Substitutions in a minibinder against a DUF2017 domain-containing protein

Target sequence: MARRFESTRRGVTATLDDDERALLAGLMGEVAELLDDGTVPSEDPLEALVGTGGPTTPPSDPAVARLLPQGATDDPDAAREFRRLTEKGLRARKREALERARATLDRPGVFVLDPDEAHAWLVSLTDVRLVLAERLGLRTDDDAEQVLADAASRDPEDPRVWMASVYDFLTWLQESLVGALTARRGRPGR

Starting binder, 64 residues: MSDWLIARSGIYFIAYNKKTKEFALFALLFNEKFKKVVREFIKKYPELKDDVLKFLKDKGYELD

The predicted pose of the binder on its target:
Amino acid sequence: MARRFESTRRGVTATLDDDERALLAGLMGEVAELLDDGTVPSEDPLEALVGTGGPTTPPSDPAVARLLPQGATDDPDAAREFRRLTEKGLRARKREALERARATLDRPGVFVLDPDEAHAWLVSLTDVRLVLAERLGLRTDDDAEQVLADAASRDPEDPRVWMASVYDFLTWLQESLVGALTARRGRPGR
Amino acid sequence: MSDWLIARSGIYFIAYNKKTKEFALFALLFNEKFKKVVREFIKKYPELKDDVLKFLKDKGYELD
Repeated sequence: MARRFESTRRGVTATLDDDERALLAGLMGEVAELLDDGTVPSEDPLEALVGTGGPTTPPSDPAVARLLPQGATDDPDAAREFRRLTEKGLRARKREALERARATLDRPGVFVLDPDEAHAWLVSLTDVRLVLAERLGLRTDDDAEQVLADAASRDPEDPRVWMASVYDFLTWLQESLVGALTARRGRPGR
Repeated sequence: MSDWLIARSGIYFIAYNKKTKEFALFALLFNEKFKKVVREFIKKYPELKDDVLKFLKDKGYELD
């Protein structure tokens, strides 16, 4: 069974069994694939350099739309320009964090994260949870624990109860990571 | 006593409730990993093949 994240002198640590590691690596990999930019790199080197090659329309997948903010306006021209300027870079940064977090799951032995890896995990767990919530129909203000309890009460054999418990596990894991990172900030550095 | 017929691999599943006659599925992506789960479901429950294919088609997906 997973043990919460804890702060240590060597970094942030947790205990994850083989099934939990496989689950997390799978989720991180699938979200990274979901964010994979299908746009061919621009043949104009200047455009590629400034990072404006992304799509001009909102993503069709609502999970991707939740990961990639549209901009703050009801002006459609301004929203298109915001996406054009920002989306490709944001996809790349999110994919990089997911890949970095996933790579830590391949380590044998004691699971210890340095500060950059812990940050990649925090970003990755946020993004995985957002995609999972969208796929499960959870609202951002919904109590996933209560939704899970209600669903299990109605039909405990419903396989969607298991997916809600996966979401709850990710929430618990992220909260423990935040707690461990908060404890480190409260300590004198080294 | 489960009313659910299910195939799953990792995070992916497809399931059918014998009582309500409804499908449930979970996939982050309709990729080859999920398609393999669907093919295993059809192999386990070949009498449901047409129902599975109709369910996926209604969602805009084809197994091929």

The site was mostly helical. The target's Leu23, Leu27, Leu132, Trp162 and Met163 supplied nonpolar surface, with Glu30, Glu33 and Arg135 nearby and an acidic loop leading into Pro159 and Arg160. The binder approached with three strands and their loops. Every structure and binding outcome here was computed, and none was measured.

I11L+L29F was predicted to impair binding severely. Binder Ile11 had rested on target Leu27, and binder Leu29 on target Glu33 and Leu34. The mutant could not be placed reliably. Both loop positions stayed hydrophobic, so shape or bulk may have been the difficulty. The starting design remained the current lead.

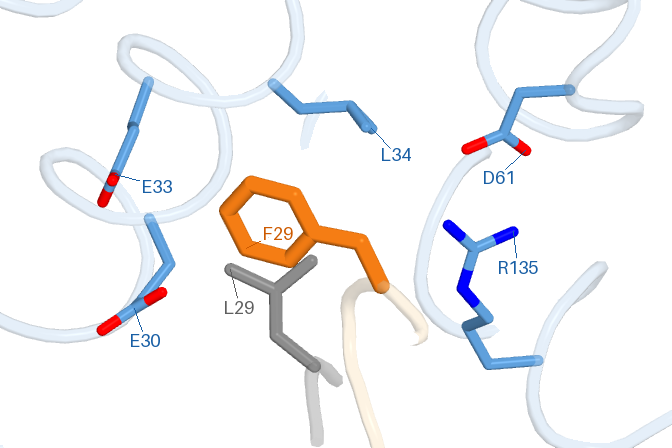
L29F near target Glu30, Glu33 and Leu34, with the old side chain gray, the new one orange and target residues blue. Each close-up shows one of several predicted models, with close polar atoms joined by dashes; a bond that most other predictions lack is treated as absent in the text.

The A24F+L28A+L29S variant was predicted to engage the target far less strongly than the current lead, and no dependable pose emerged. Binder Ala24 had sat against target Arg160, and binder Leu28 against target Leu27 and Glu30. Phenylalanine may have crowded the first spot, while shortening both leucines removed nonpolar surface.

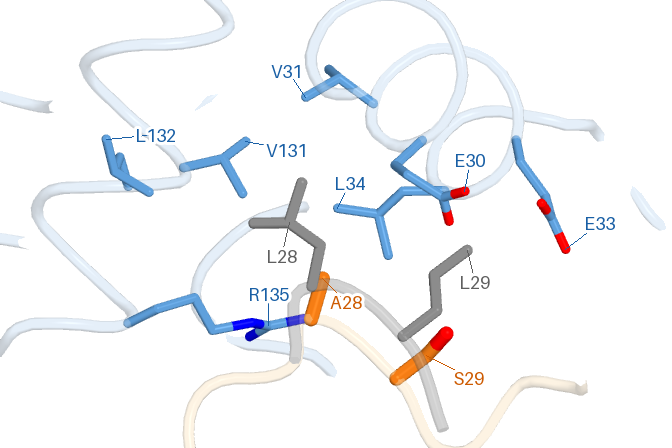
L28A and L29S laid onto the earlier pose, near target Glu30, Leu34 and Arg135.

The call for W4K+L28Y was that predicted binding fell sharply. Binder Trp4 had hydrogen-bonded to target Asp155 and lain across Glu157, Asp158 and Pro159. Lysine complements that loop's charge but lacks a broad ring, and tyrosine may have been too bulky at binder position 28. The binding geometry was uncertain.

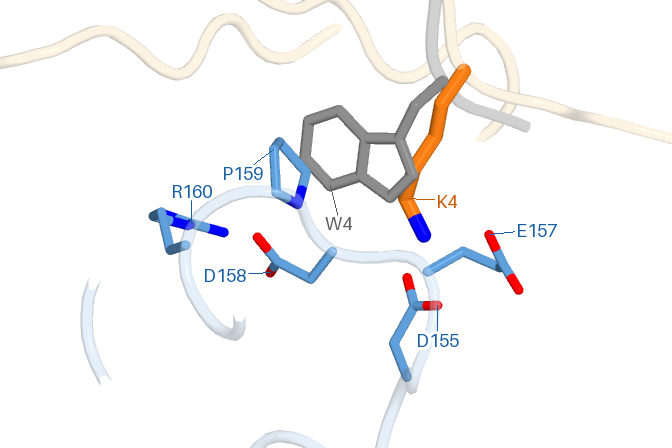
W4K laid onto the earlier pose, beside target Asp155, Asp158 and Pro159.

S2N+L28Y+N31W was expected to weaken binding greatly, again without a credible pose. Binder Ser2 had touched target Glu157, and binder Asn31 had hydrogen-bonded to target Glu30. Two added aromatic rings may have overfilled this part of the interface.

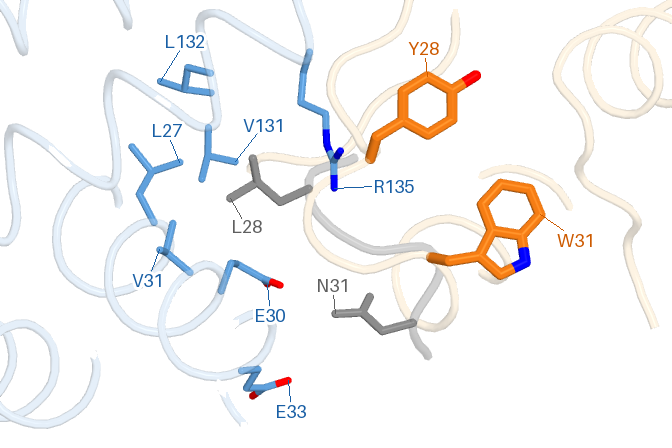
L28Y and N31W near target Leu27, Glu30 and Arg135.

The F13L+L29S variant was modelled as binding more strongly and became the current lead. Binder Leu13 kept target Pro159 but gave up the phenylalanine's contacts with Arg160 and Met163. Binder Ser29 still touched target Leu34 and made a backbone hydrogen bond to Glu30. Binder Ile11 moved from target Leu27 to Leu23, Gly26 and Glu30. Smaller side chains perhaps let the binder settle differently, though neither substitution was isolated. L29S had also appeared in a mutant predicted to be much weaker, so it was not sufficient in every setting.

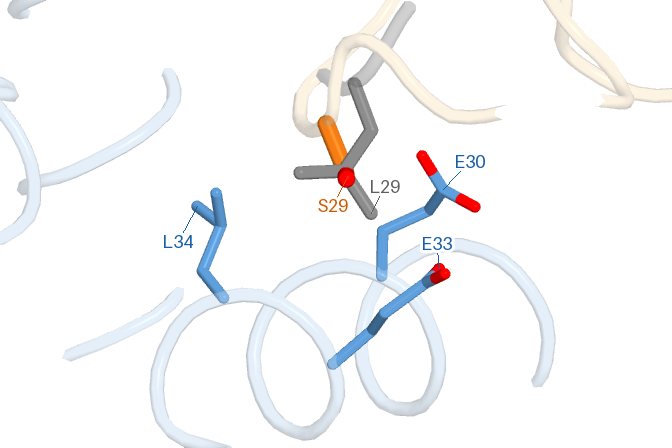
L29S beside target Glu30, Glu33 and Leu34.

For Y12I+F26M+A27P, predicted binding went down. Isoleucine at binder position 12 could not keep the tyrosine's hydrogen bond to target Glu30 and only grazed that residue. Binder Met26 retained target Leu132, Trp162 and Met163 but lost Leu27. Binder Pro27 gained a backbone hydrogen bond to target Arg135, which apparently did not compensate.

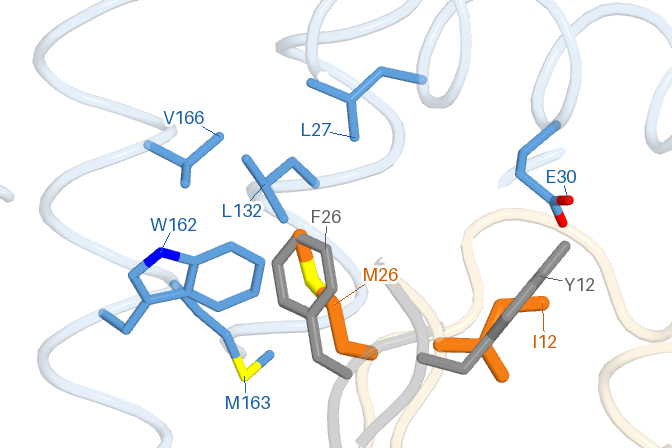
F26M and Y12I among target Leu27, Glu30, Leu132 and Trp162.

I11V+L13M+L28E was computed to cost a great deal of binding, and its pose was unresolved. In the current lead, binder Leu28 packed against target Leu27, Glu30, Val131 and Leu132. Glutamate would put a charge on this largely nonpolar patch, beside another acid. That seemed the likeliest cause, although the binder's contacts with target Leu23 and Pro159 could also have suffered.

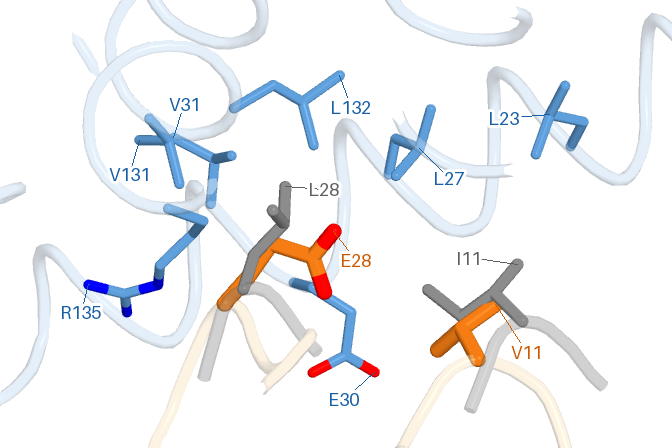
L28E and I11V near target Leu23, Leu27, Glu30 and Val131.

The L13F+A24L+S29M variant was expected to bind far less strongly than the current lead. Binder Phe13 regained target Met163, and binder Leu24 reached target Pro159 as well as Arg160. Binder Met29 lay on target Glu33 and Leu34 but lacked the backbone bond to Glu30. Meanwhile binder Ile11 lost target Leu23 and Gly26, and binder Phe26 lost target Leu27. The added bulk seemed to gain local packing at the expense of fit elsewhere.

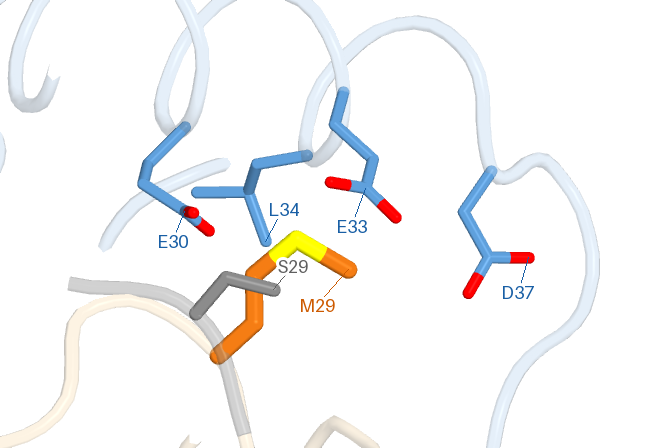
S29M near target Glu30, Glu33 and Leu34.

The prediction for I11K+L28S was a steep drop in binding, with no trustworthy placement. Lysine brought a charge to where binder Ile11 had met target Leu23, Gly26 and Glu30. Serine was probably too small and polar to cover the target's Leu27, Val131 and Leu132.

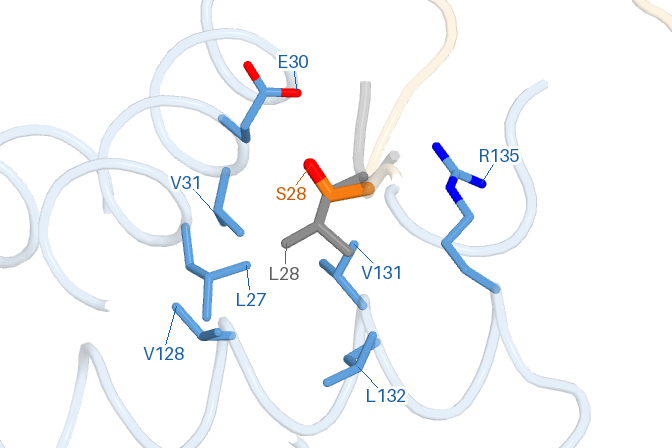
L28S laid onto the earlier pose, near target Leu27, Val131 and Leu132.

S2N+L28R+S29T was predicted to impair binding heavily. The binder adopted a different pose, in which its Arg28 lay against target Trp162, away from the leucine's patch. Binder Asn2 and Thr29 made no lasting contacts, losing the serines' hydrogen bonds to target Glu157 and Glu30, respectively. Arginine may have been poorly tolerated so close to target Arg135.

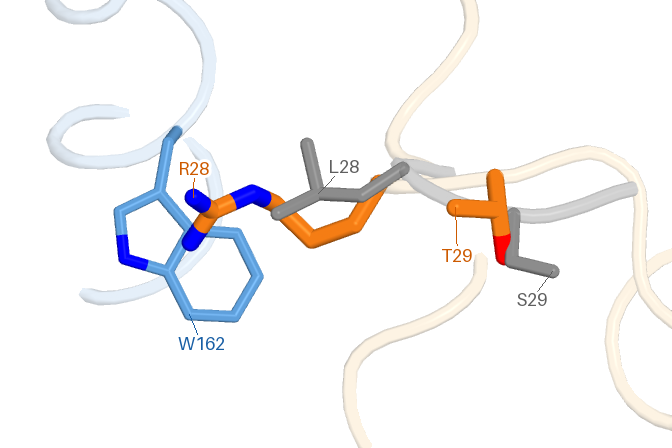
L28R and S29T with target Trp162, the old binder laid onto the new pose.

The R8Q+K59F variant was computed to engage the target less strongly. Binder residue 8 only brushed target Trp162 before and after, and binder Phe59 lost the lysine's faint contact with target Arg135. These contacts did not explain the decline.

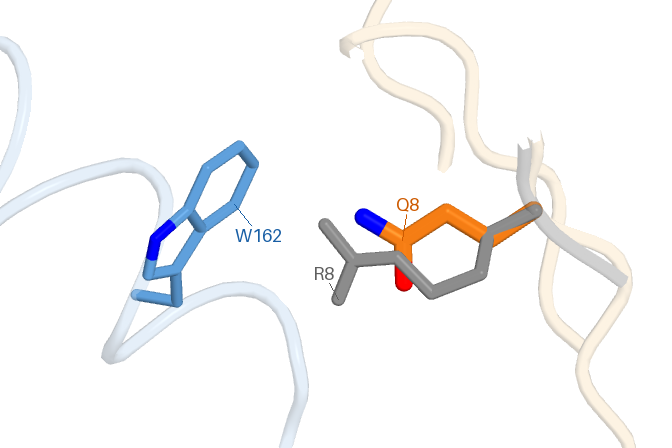
R8Q beside target Trp162.

The call for W4M+E22Y was a large fall in predicted binding, and the pose was unreliable. Methionine could not reproduce binder Trp4's hydrogen bond to target Asp155, or its flat face against Asp158, Pro159 and Arg160. Tyrosine removed the charge behind binder Glu22's salt bridge with target Arg160. Either loss could have mattered.

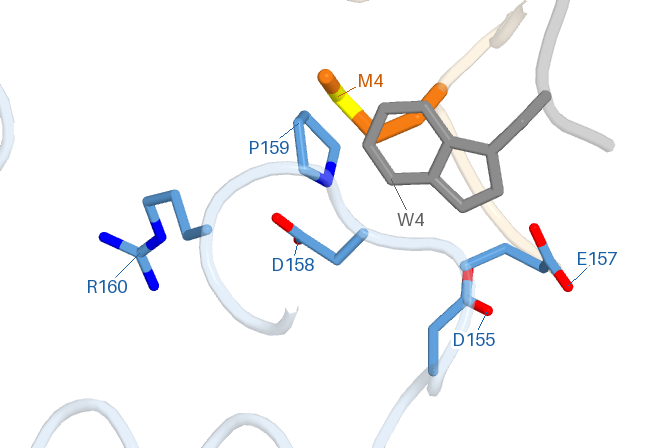
W4M near target Asp155, Pro159 and Arg160.

D3S+I11N+K33E was predicted to improve binding, and this mutant became the current lead. Binder Asn11 kept touching target Leu23 and hydrogen-bonded to its backbone, which an isoleucine side chain cannot do. Binder positions 3 and 33 had no persistent contacts before or after. Binder Phe26 reached target Val166, while binder Leu28 and Ser29 gained hydrogen bonds to target Glu30 and Glu33, respectively. Binder Tyr12 and Asn31 lost theirs to target Glu30. Asn11 offered the most direct explanation but was not tested alone.

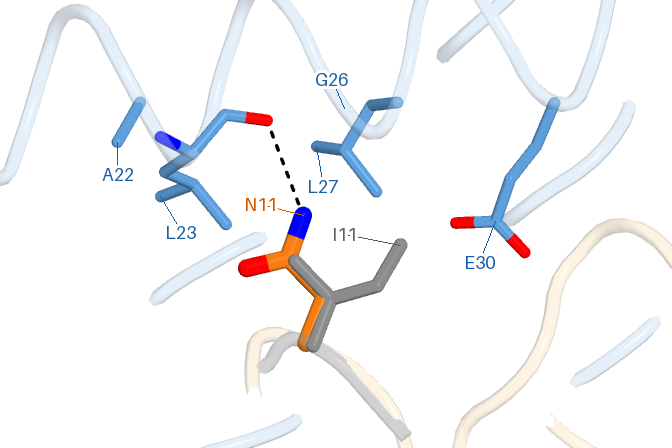
I11N beside target Leu23, Gly26 and Glu30.

The R8F+N11K variant was predicted to bind far less strongly than the current lead. Binder Arg8 had by now settled against target Trp162, and phenylalanine did not hold that contact. Binder Lys11 exchanged the bond to target Leu23 for a salt bridge with Glu30. An exposed ion pair competes with water and may have been a poor replacement.

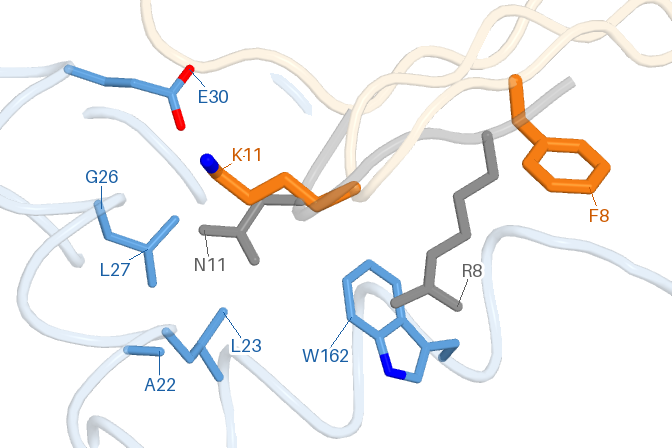
N11K and R8F near target Leu23, Glu30 and Trp162.

For R8L+E22Y, predicted binding was sharply down. Neither new side chain stayed in contact, so the packing on target Trp162 and the salt bridge with Arg160 both disappeared. Binder Trp4 and Ala24 also lost target Arg160, suggesting that binder Glu22 had helped hold that arginine in place.

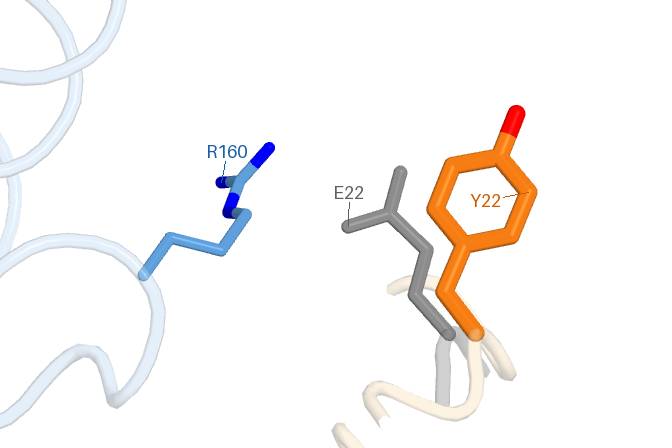
E22Y near target Arg160.

W4N+L28D was expected to damage binding badly and left no convincing pose. Asparagine could still donate a hydrogen bond but offered little surface to target Pro159. Aspartate at binder position 28 would face the target's nonpolar patch and acidic Glu30, presumably a poor setting for a short, charged side chain.

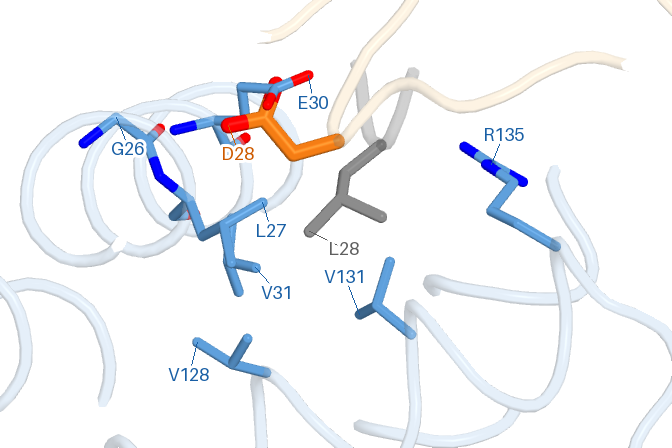
L28D laid onto the earlier pose, near target Leu27, Glu30 and Val131.

The best design carried D3S+I11N+F13L+L29S+K33E. Its predicted binding was far better than the starting design's, and its interface was modelled with confidence.

Final binder sequence: MSSWLIARSGNYLIAYNKKTKEFALFALSFNEEFKKVVREFIKKYPELKDDVLKFLKDKGYELD

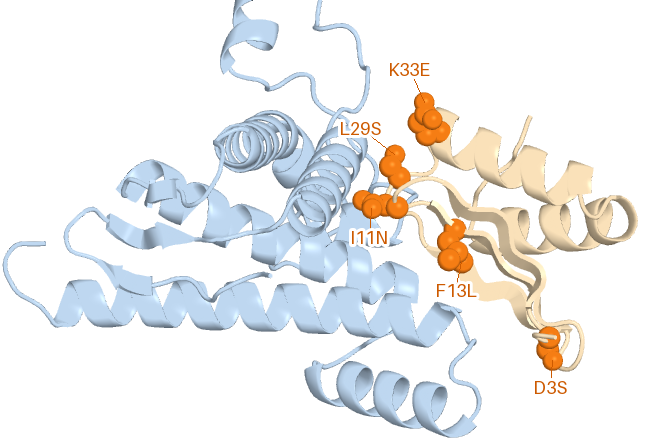
The final complex, with the target pale blue, the binder pale orange and side chains that differ from the start as orange spheres.

The predictions favored a hydrophobic center, with binder Leu28 on target Leu27, Val131 and Leu132, and binder Phe26 reaching Trp162, Met163 and Val166. Every mutant that replaced Leu28, whether with a small, aromatic or charged residue, fared far worse. At the edge, they favored binder Trp4 across target Asp155 and Pro159, an acid at binder position 22 for target Arg160, and binder Arg8 against target Trp162.

They also favored compact polar residues in the binder's loops, with Asn11 bonding to the backbone of target Leu23 and Ser29 bonding to target Glu30 and Glu33. Leucine at binder position 13, alanine at 24 and tyrosine at 12 completed the preferred surface. The modelled results argued against added bulk at binder positions 13, 24 and 29, lysine at 11, and hydrophobic replacements at 8. Because every mutant combined substitutions, each preference remained an inference.